# Nanobody edits against a bacterial HIT domain-containing protein

The target is a bacterial HIT domain-containing protein: MITTKCIFCEIIAGREPGEVLHDDNDVVVIRNILKWVPVMLLAMPKNHLTQAELWTNTIVSRVAQVAAELGAVYCPNGFRLLANFGVDGMQSQEHGHLHVLGGIHLGPYA

The starting nanobody, numbered sequentially rather than by an antibody scheme: DVQLVESGGGLVQPGGSLRLSCAASESNVGLYIDAWYRQGPGEQRELVAVIFRSGKTDYADSVKGRFTISRDNAKNMVYLLMSNLRPEDTAVYYCNRDGKPPWGQGTQVTVSS

Predicted structure:
């Protein structure tokens, strides 16, 4: 079976362009190319885990802590952390990740 | 608790330069994400520049190319070098670590119009 390359893994490896804001042994944060709100970041484990695997792995606490730290830095007036699961959650990438959204009043979450 | 004290503000003409300083107490520099924020009259506080633990930097679009954040780990100092200042840069400037309260008193920068 031929598997599709994971764009996040490619960015982490330096094989695809991306704006990496945080890079430690376990966690990466990149800026989203989307500009729906002024601050859109993606926090994820360096190792490829699906969203389901991420949320049953202890690394999720590190991912969430880093996401909240960068959220506080980039969004002094507040931010939202969001994880999408499955089609109805609008998940577009299998590599598990948290969104950091802010820089403007975000309104209702659904 | 970590205390951050801002200094170096003042009155400057448009096109001028200033260097702001952020003195940290006994806490080690380099263990934190350090950043400069500003708050203009009637505005909310906004991020101006950030320097990550790695030394990587990022800037608000409005100051990119004119401002430089730097850090001296040996002196526990964070700096903001501001060049080509404009009246819209008038604000109280704050340094902060990890985006967390409390905020200091800040240092006033006024660019004469």
């Amino acid at each position: 079976m031929i598997t599709t390359k994971c764009i996040f893994c490619e960015i982490i490896a330096g094989r695809e362009p991306g704006e990496v804001l945080h890079d430690d042994n376990d966690v990466v944060v990149i800026r989203n190319i989307l500009k729906w709100v002024p601050v859109m970041l993606l926090a994820m484990p360096k190792n490829h885990l699906t969203q389901a695997e991420l949320w049953t792995n202890t690394i999720v606490s590190r991912v969430a802590q880093v996401a909240a730290e960068l959220g506080a830095v980039y969004c002094p007036n507040g931010f939202r952390l969001l994880a999408n699961f499955g089609v109805d959650g609008m998940q577009s990438q299998e590599h598990g990740h948290l969104h950091v959204l802010g820089g403007i009043h975000l309104g209702p979450y659904a | 608790d970590v205390q951050l004290v801002e200094s170096g503000g003042g009155l400057v003409q448009p096109g001028g330069s200033l260097r702001l300083s952020c003195a940290a107490s006994e806490s080690n520099v380099g263990l934190y994400i350090d950043a400069w924020y500003r708050q203009g009259p009637g505005e909310q506080r906004e991020l101006v520049a950030v320097i990550f633990r790695s030394g990587k930097t990022d800037y608000a679009d409005s100051v990119k190319g004119r401002f430089t954040i730097s850090r001296d780990n040996a002196k526990n100092m964070v700096y903001l070098l501001m060049s080509n200042l404009r009246p819209e840069d008038t604000a109280v400037y704050y340094c902060n670590r990890d985006g967390k309260p409390p905020w200091g008193q800040g240092t006033q920068v006024t660019v004469s119009s």

All structures and outcomes here are model predictions, not experimental measurements.

## Lysine 56 to phenylalanine, aspartate 58 to tryptophan, glycine 99 to phenylalanine

Predicted affinity is far lower than for the starting design, which remains the running best. Originally, the binder's Asp58 in CDR2 forms a salt bridge with target Arg31 and a hydrogen bond with target Tyr74, despite the like-charged Glu19 nearby. Binder Lys56 only grazes target Val20 and Leu21, and Gly99 in CDR3 grazes target Ala72 and Val73. The variant has no reliable placement, so crowding and lost charge pairing are only guesses.

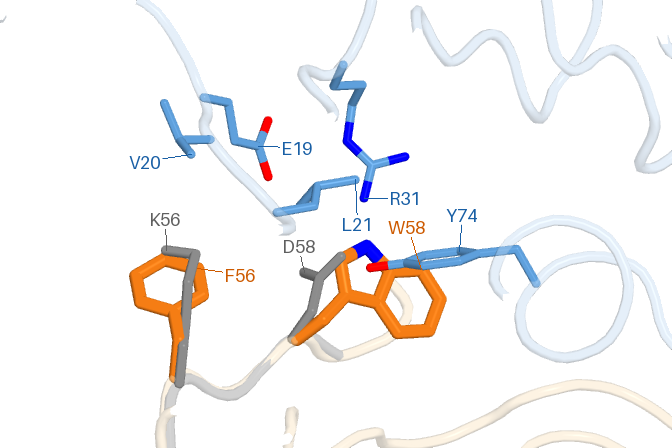
Aspartate 58 to tryptophan and lysine 56 to phenylalanine, overlaid on the earlier pose near target Glu19, Leu21, Arg31 and Tyr74, with old side chains gray, new ones orange and target residues blue. Dashes in these pictures mark polar contacts in a single prediction; the discussion ignores those that don't recur across predictions.

## Lysine 56 to aspartate, glycine 99 to tryptophan

This pair is expected to hurt badly, and again no dependable pose emerges. Tryptophan may be too bulky where the binder's glycine skims the target helix, though the charge reversal at 56 could also contribute.

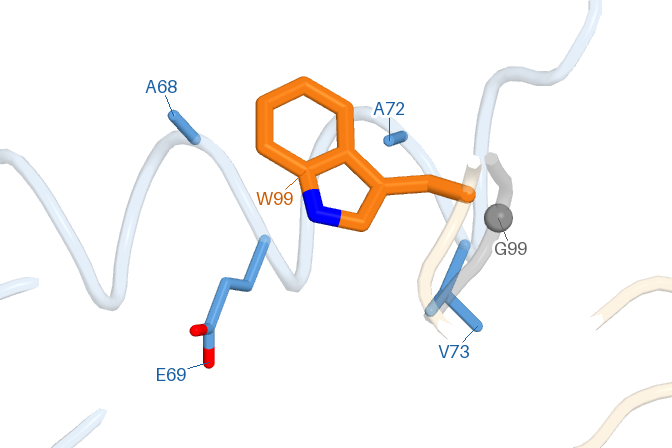
Glycine 99 to tryptophan, with target Ala68, Glu69, Ala72 and Val73.

## Phenylalanine 52 to methionine, arginine 53 to glycine, lysine 56 to phenylalanine

Computed binding goes down with these CDR2 edits. The binder's Phe52 rests against target Leu21, Leu70 and Tyr74, while methionine keeps only Tyr74. Glycine gives up the salt bridge from binder Arg53 to target Glu69. The new Phe56 does lean on target Leu21, apparently without making up for the losses.

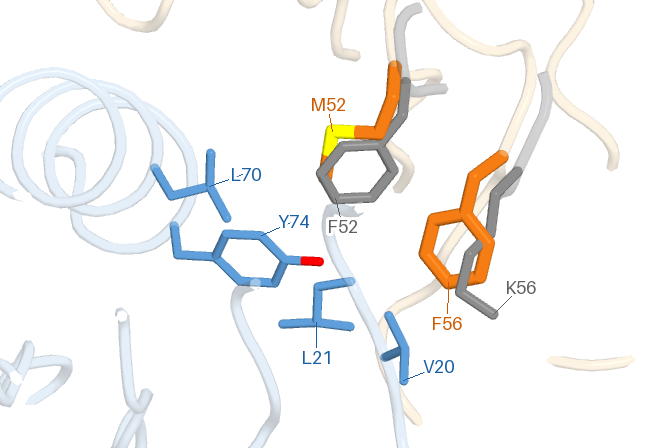
Phenylalanine 52 to methionine and lysine 56 to phenylalanine, with target Val20, Leu21, Leu70 and Tyr74.

## Isoleucine 33 to leucine, phenylalanine 52 to aspartate, aspartate 98 to methionine

The variant comes out far behind in the prediction. In CDR1, Leu33 keeps isoleucine's contact with target Val73 and trades Glu69 for Leu70. In CDR3, Met98 removes a negative charge near target Glu69 but merely brushes Ala72 and Val73. My main suspect is the binder's Asp52, which hardly reaches target Leu21 and puts a charge where a ring covered hydrophobic surface.

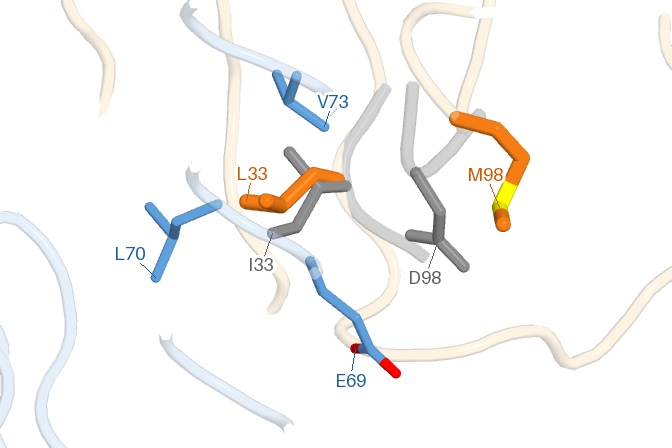
Isoleucine 33 to leucine and aspartate 98 to methionine, with target Glu69, Leu70 and Val73.

## Phenylalanine 52 to alanine, aspartate 98 to threonine, glycine 99 to alanine

Here predicted affinity is much lower, and the binder cannot be placed with confidence. Alanine at 52 is probably too short to cover the target's hydrophobic patch. With both CDR3 edits also present, the blame cannot be divided.

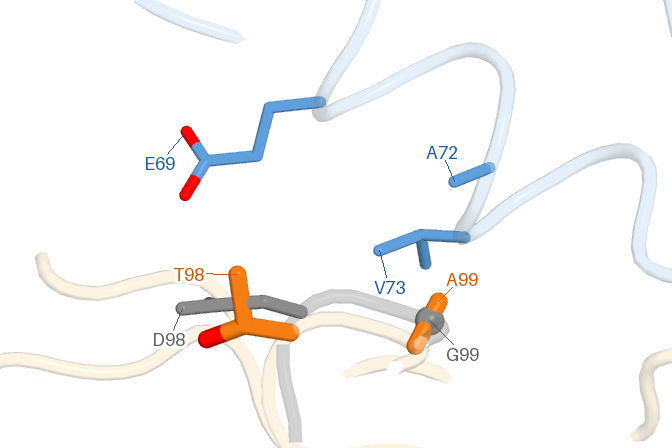
Aspartate 98 to threonine and glycine 99 to alanine, with target Glu69, Ala72 and Val73.

## Aspartate 58 to glutamine, glycine 99 to valine

Computed binding drops sharply. The binder's Gln58 lies against target Leu21, free of the Glu19 repulsion but without the Arg31 salt bridge or Tyr74 hydrogen bond. Val99 presses on target Ala72 and Val73, while binder Ile33 loses its hold on Val73. The added hydrophobic contact seems a poor exchange for the interactions that disappear.

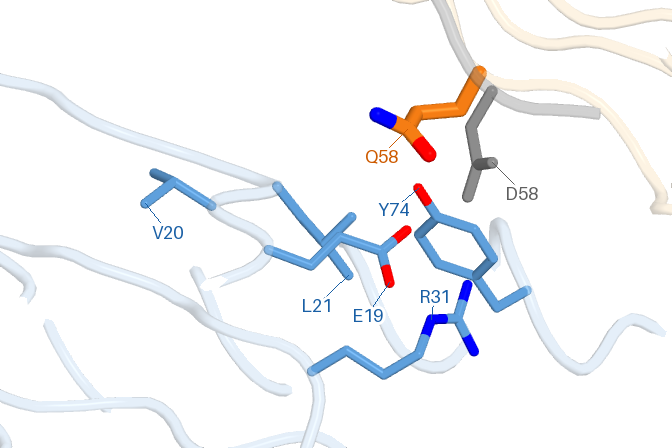
Aspartate 58 to glutamine, with target Glu19, Leu21, Arg31 and Tyr74.

## Phenylalanine 52 to tyrosine, lysine 56 to tyrosine, aspartate 98 to valine

Together these are expected to hurt a great deal. Tyrosine at 52 adds a hydroxyl to a ring that sits against target Leu21, Leu70 and Tyr74, where a polar group could be awkward. There is no trustworthy pose to check this against, and the other edits may matter as much.

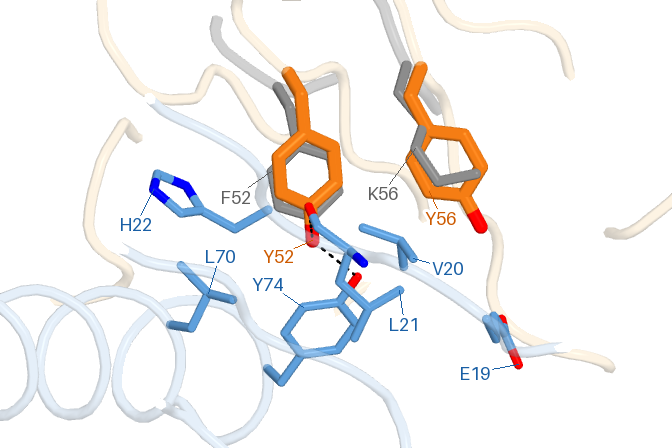
Phenylalanine 52 to tyrosine and lysine 56 to tyrosine, with target residues including Leu21, His22, Leu70 and Tyr74.

## Lysine 100 to arginine, proline 101 to threonine

Predicted affinity is essentially unchanged. Neither CDR3 position makes lasting contact with the target before or after, which fits the flat result. The starting design is still the running best.

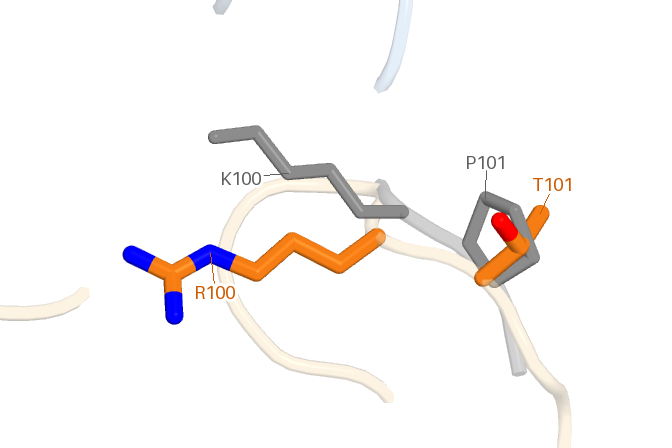
Lysine 100 to arginine and proline 101 to threonine, with no target residue close enough to draw.

## Phenylalanine 52 to leucine, proline 101 to threonine

This variant comes out ahead in the prediction and becomes the running best, carrying both edits forward. The binder's Leu52 keeps target Leu21 but lets go of Leu70 and Tyr74, and binder Val50 shifts from target Val73 to Tyr74. Binder Ile33 loses its contact with target Glu69, and Asp58 loses its hydrogen bond to target Tyr74.

Those losses do not explain a gain, although a smaller hydrophobic side chain may let CDR2 settle more comfortably. Thr101 stays away from the target and was part of the neutral pair just before, so leucine is the likelier cause, though it is not tested alone.

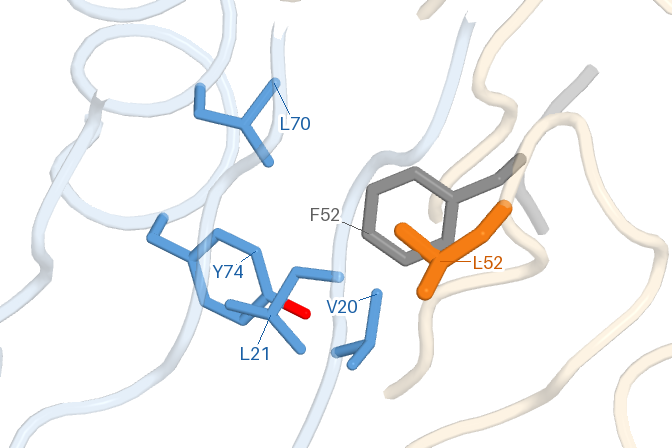
Phenylalanine 52 to leucine, with target Val20, Leu21, Leu70 and Tyr74.

## Valine 50 to leucine, arginine 53 to tyrosine

Against the new running best, computed binding goes down. In CDR2, Leu50 meets target Tyr74 just as valine does, but Tyr53 finds no stable partner to replace the salt bridge to target Glu69. Binder Asp58 regains its hydrogen bond to Tyr74, and binder Asp98 is no longer close to Glu69. The missing bridge plausibly outweighs both.

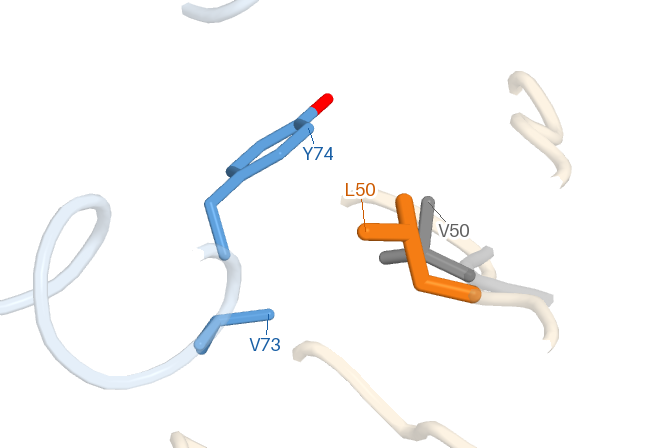
Valine 50 to leucine, with target Val73 and Tyr74.

## Aspartate 98 to tryptophan, glycine 99 to asparagine

Predicted affinity is lower for this pair. The binder's Trp98 lies against target Glu69, as aspartate does in the running best, but without the repulsion. Asn99 loses glycine's light touch on the target helix. Elsewhere, binder Val50 gains target Val73, while binder Lys56 and Asp58 hydrogen-bond to the target's Val20 backbone and Tyr74, respectively.

These mostly attractive changes leave the decline unexplained. Glycine may permit a loop shape that other residues resist.

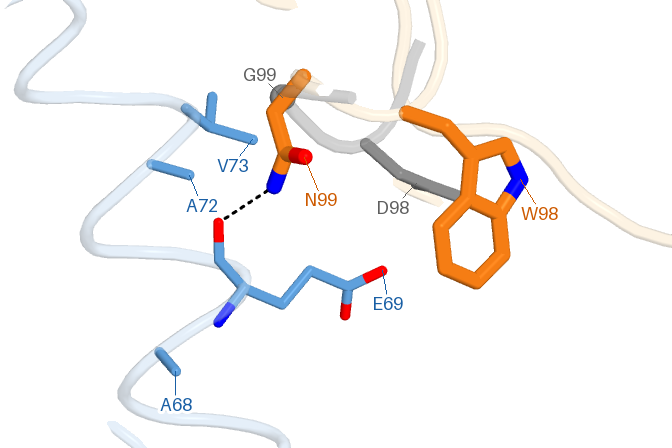
Aspartate 98 to tryptophan and glycine 99 to asparagine, with target Ala68, Glu69, Ala72 and Val73.

## Aspartate 58 to phenylalanine, glycine 99 to glutamine

The prediction puts this variant far behind, with no reliable binding pose. Phenylalanine cannot replace aspartate's salt bridge to target Arg31. However, each edit at binder position 58 has come with an edit at Gly99, so their costs remain entangled.

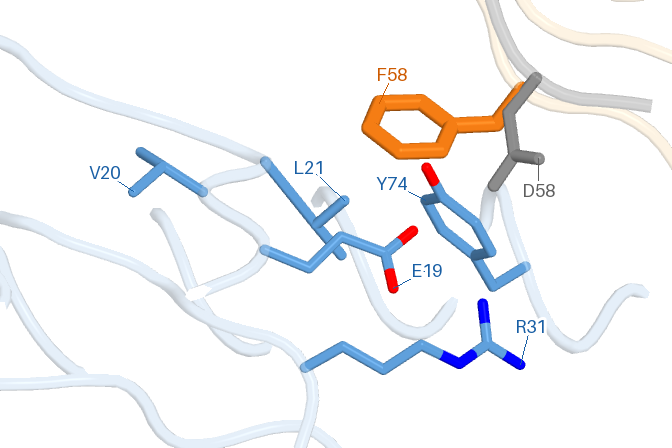
Aspartate 58 to phenylalanine, with target Glu19, Val20, Leu21, Arg31 and Tyr74.

## Asparagine 28 to threonine, aspartate 34 to asparagine, arginine 53 to proline

Computed binding falls steeply. CDR1 positions 28 and 34 have no persistent target contact in either form. The binder's Pro53 abandons the salt bridge to target Glu69 and may also distort CDR2 by restricting its backbone, making it the likeliest cause.

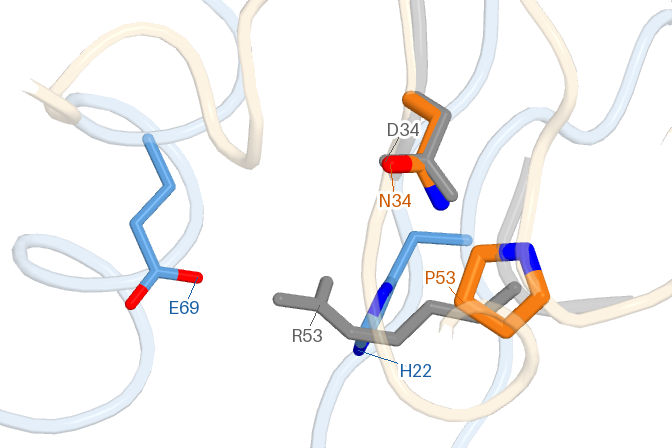
Arginine 53 to proline and aspartate 34 to asparagine, with target His22 and Glu69.

## Leucine 31 to glutamate, lysine 56 to serine, aspartate 98 to asparagine

These edits are expected to help, and all three enter the running best. The binder's Asp98 sat against the equally negative target Glu69, whereas Asn98 is neutral and only brushes Glu69 and Val73. Binder Ser56 drops lysine's faint contact with target Val20, and CDR1 position 31 makes no lasting contact either way.

Relief of repulsion is a reasonable guess, but no variant isolates it. Methionine, threonine, valine and tryptophan also remove that charge and appear only in losing combinations, so asparagine's similar shape or the accompanying edits may matter too.

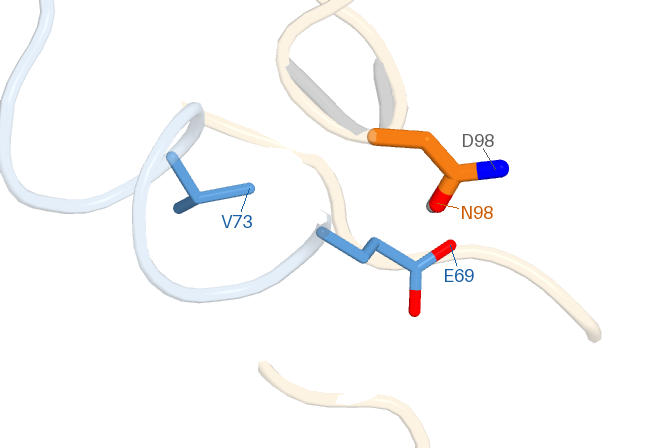
Aspartate 98 to asparagine, with target Glu69 and Val73.

## Valine 50 to isoleucine, arginine 53 to histidine

Predicted affinity is far lower than for the running best. The binder's Ile50 reaches target Val73 as well as Tyr74, but His53, shorter and mostly uncharged, loses the bridge to target Glu69. Binder Glu31 also ends up near the like-charged target Asp24. As with glycine, tyrosine and proline at 53, the decline coincides with losing that salt bridge.

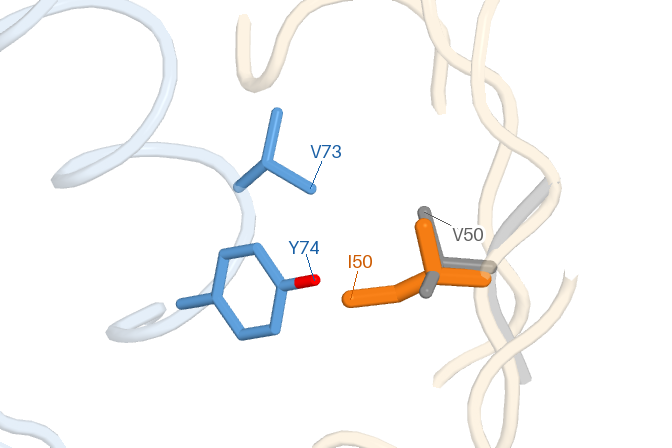
Valine 50 to isoleucine, with target Val73 and Tyr74.

## Glutamate 31 to leucine, leucine 52 to phenylalanine

Restoring these two starting residues sends computed binding down. The binder's Phe52 rests on target Tyr74 instead of Leu21, and binder Val50 moves from Tyr74 to Val73. Binder Trp103 gains contact with target Pro76. Position 31 stays clear of the target, so the result supports leucine at 52 without isolating it.

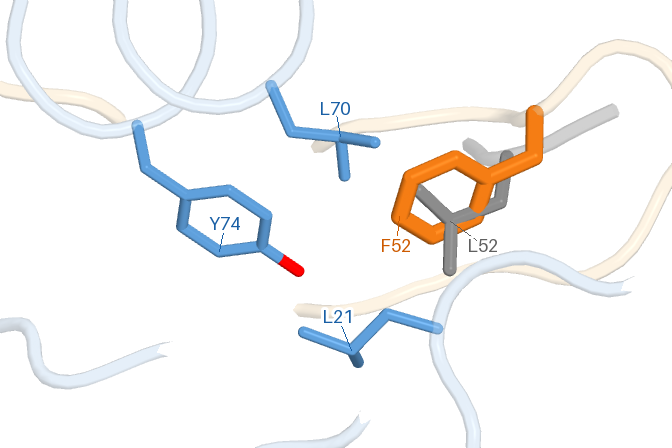
Leucine 52 to phenylalanine, with target Leu21, Leu70 and Tyr74.

## The overall best design

The overall best has a confidently modelled interface and much higher predicted affinity than the start. It carries leucine 31 to glutamate, phenylalanine 52 to leucine, lysine 56 to serine, aspartate 98 to asparagine and proline 101 to threonine.

Its sequence: DVQLVESGGGLVQPGGSLRLSCAASESNVGEYIDAWYRQGPGEQRELVAVILRSGSTDYADSVKGRFTISRDNAKNMVYLLMSNLRPEDTAVYYCNRNGKTPWGQGTQVTVSS

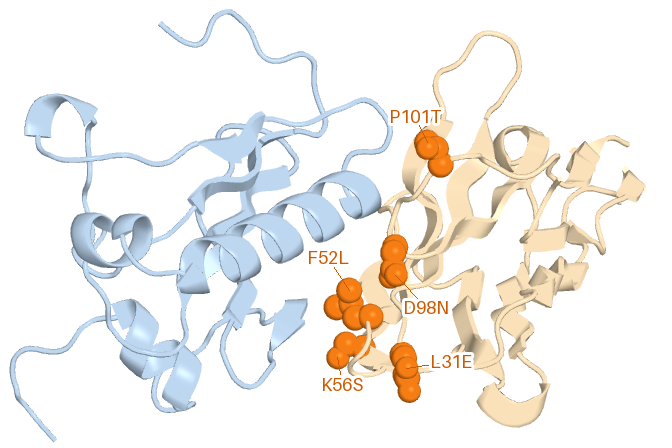
The whole final complex, with the target pale blue, the binder pale orange and side chains that differ from the start as orange spheres.

## What this target wants from a binder

The predictions favor moderately sized hydrophobic side chains on the target's nonpolar patch: binder Ile33 on helical Val73, Val50 and framework Leu47 on Tyr74, and Leu52 on the strand residue Leu21. They also favor keeping charge pairs, from binder Arg53 to target Glu69 and from binder Asp58 to target Arg31. The latter persists despite target Glu19 nearby.

The framework supplies further contacts, though these positions are never edited. Binder Tyr37 hydrogen-bonds to the target's Val73 backbone and rests on Pro76. Binder Gln44 lies against target Asn77, and Arg45 makes a backbone hydrogen bond with that same residue.

At the edges, the predictions lean toward small, neutral binder residues: Ser56, Asn98 and Gly99. Every variant replacing Arg53, Asp58 or Gly99 falls behind, as does every one with an aromatic at 56 or with aspartate, alanine, methionine or tyrosine at 52. These all involve combined edits, so treat them as patterns to avoid rather than proven individual effects.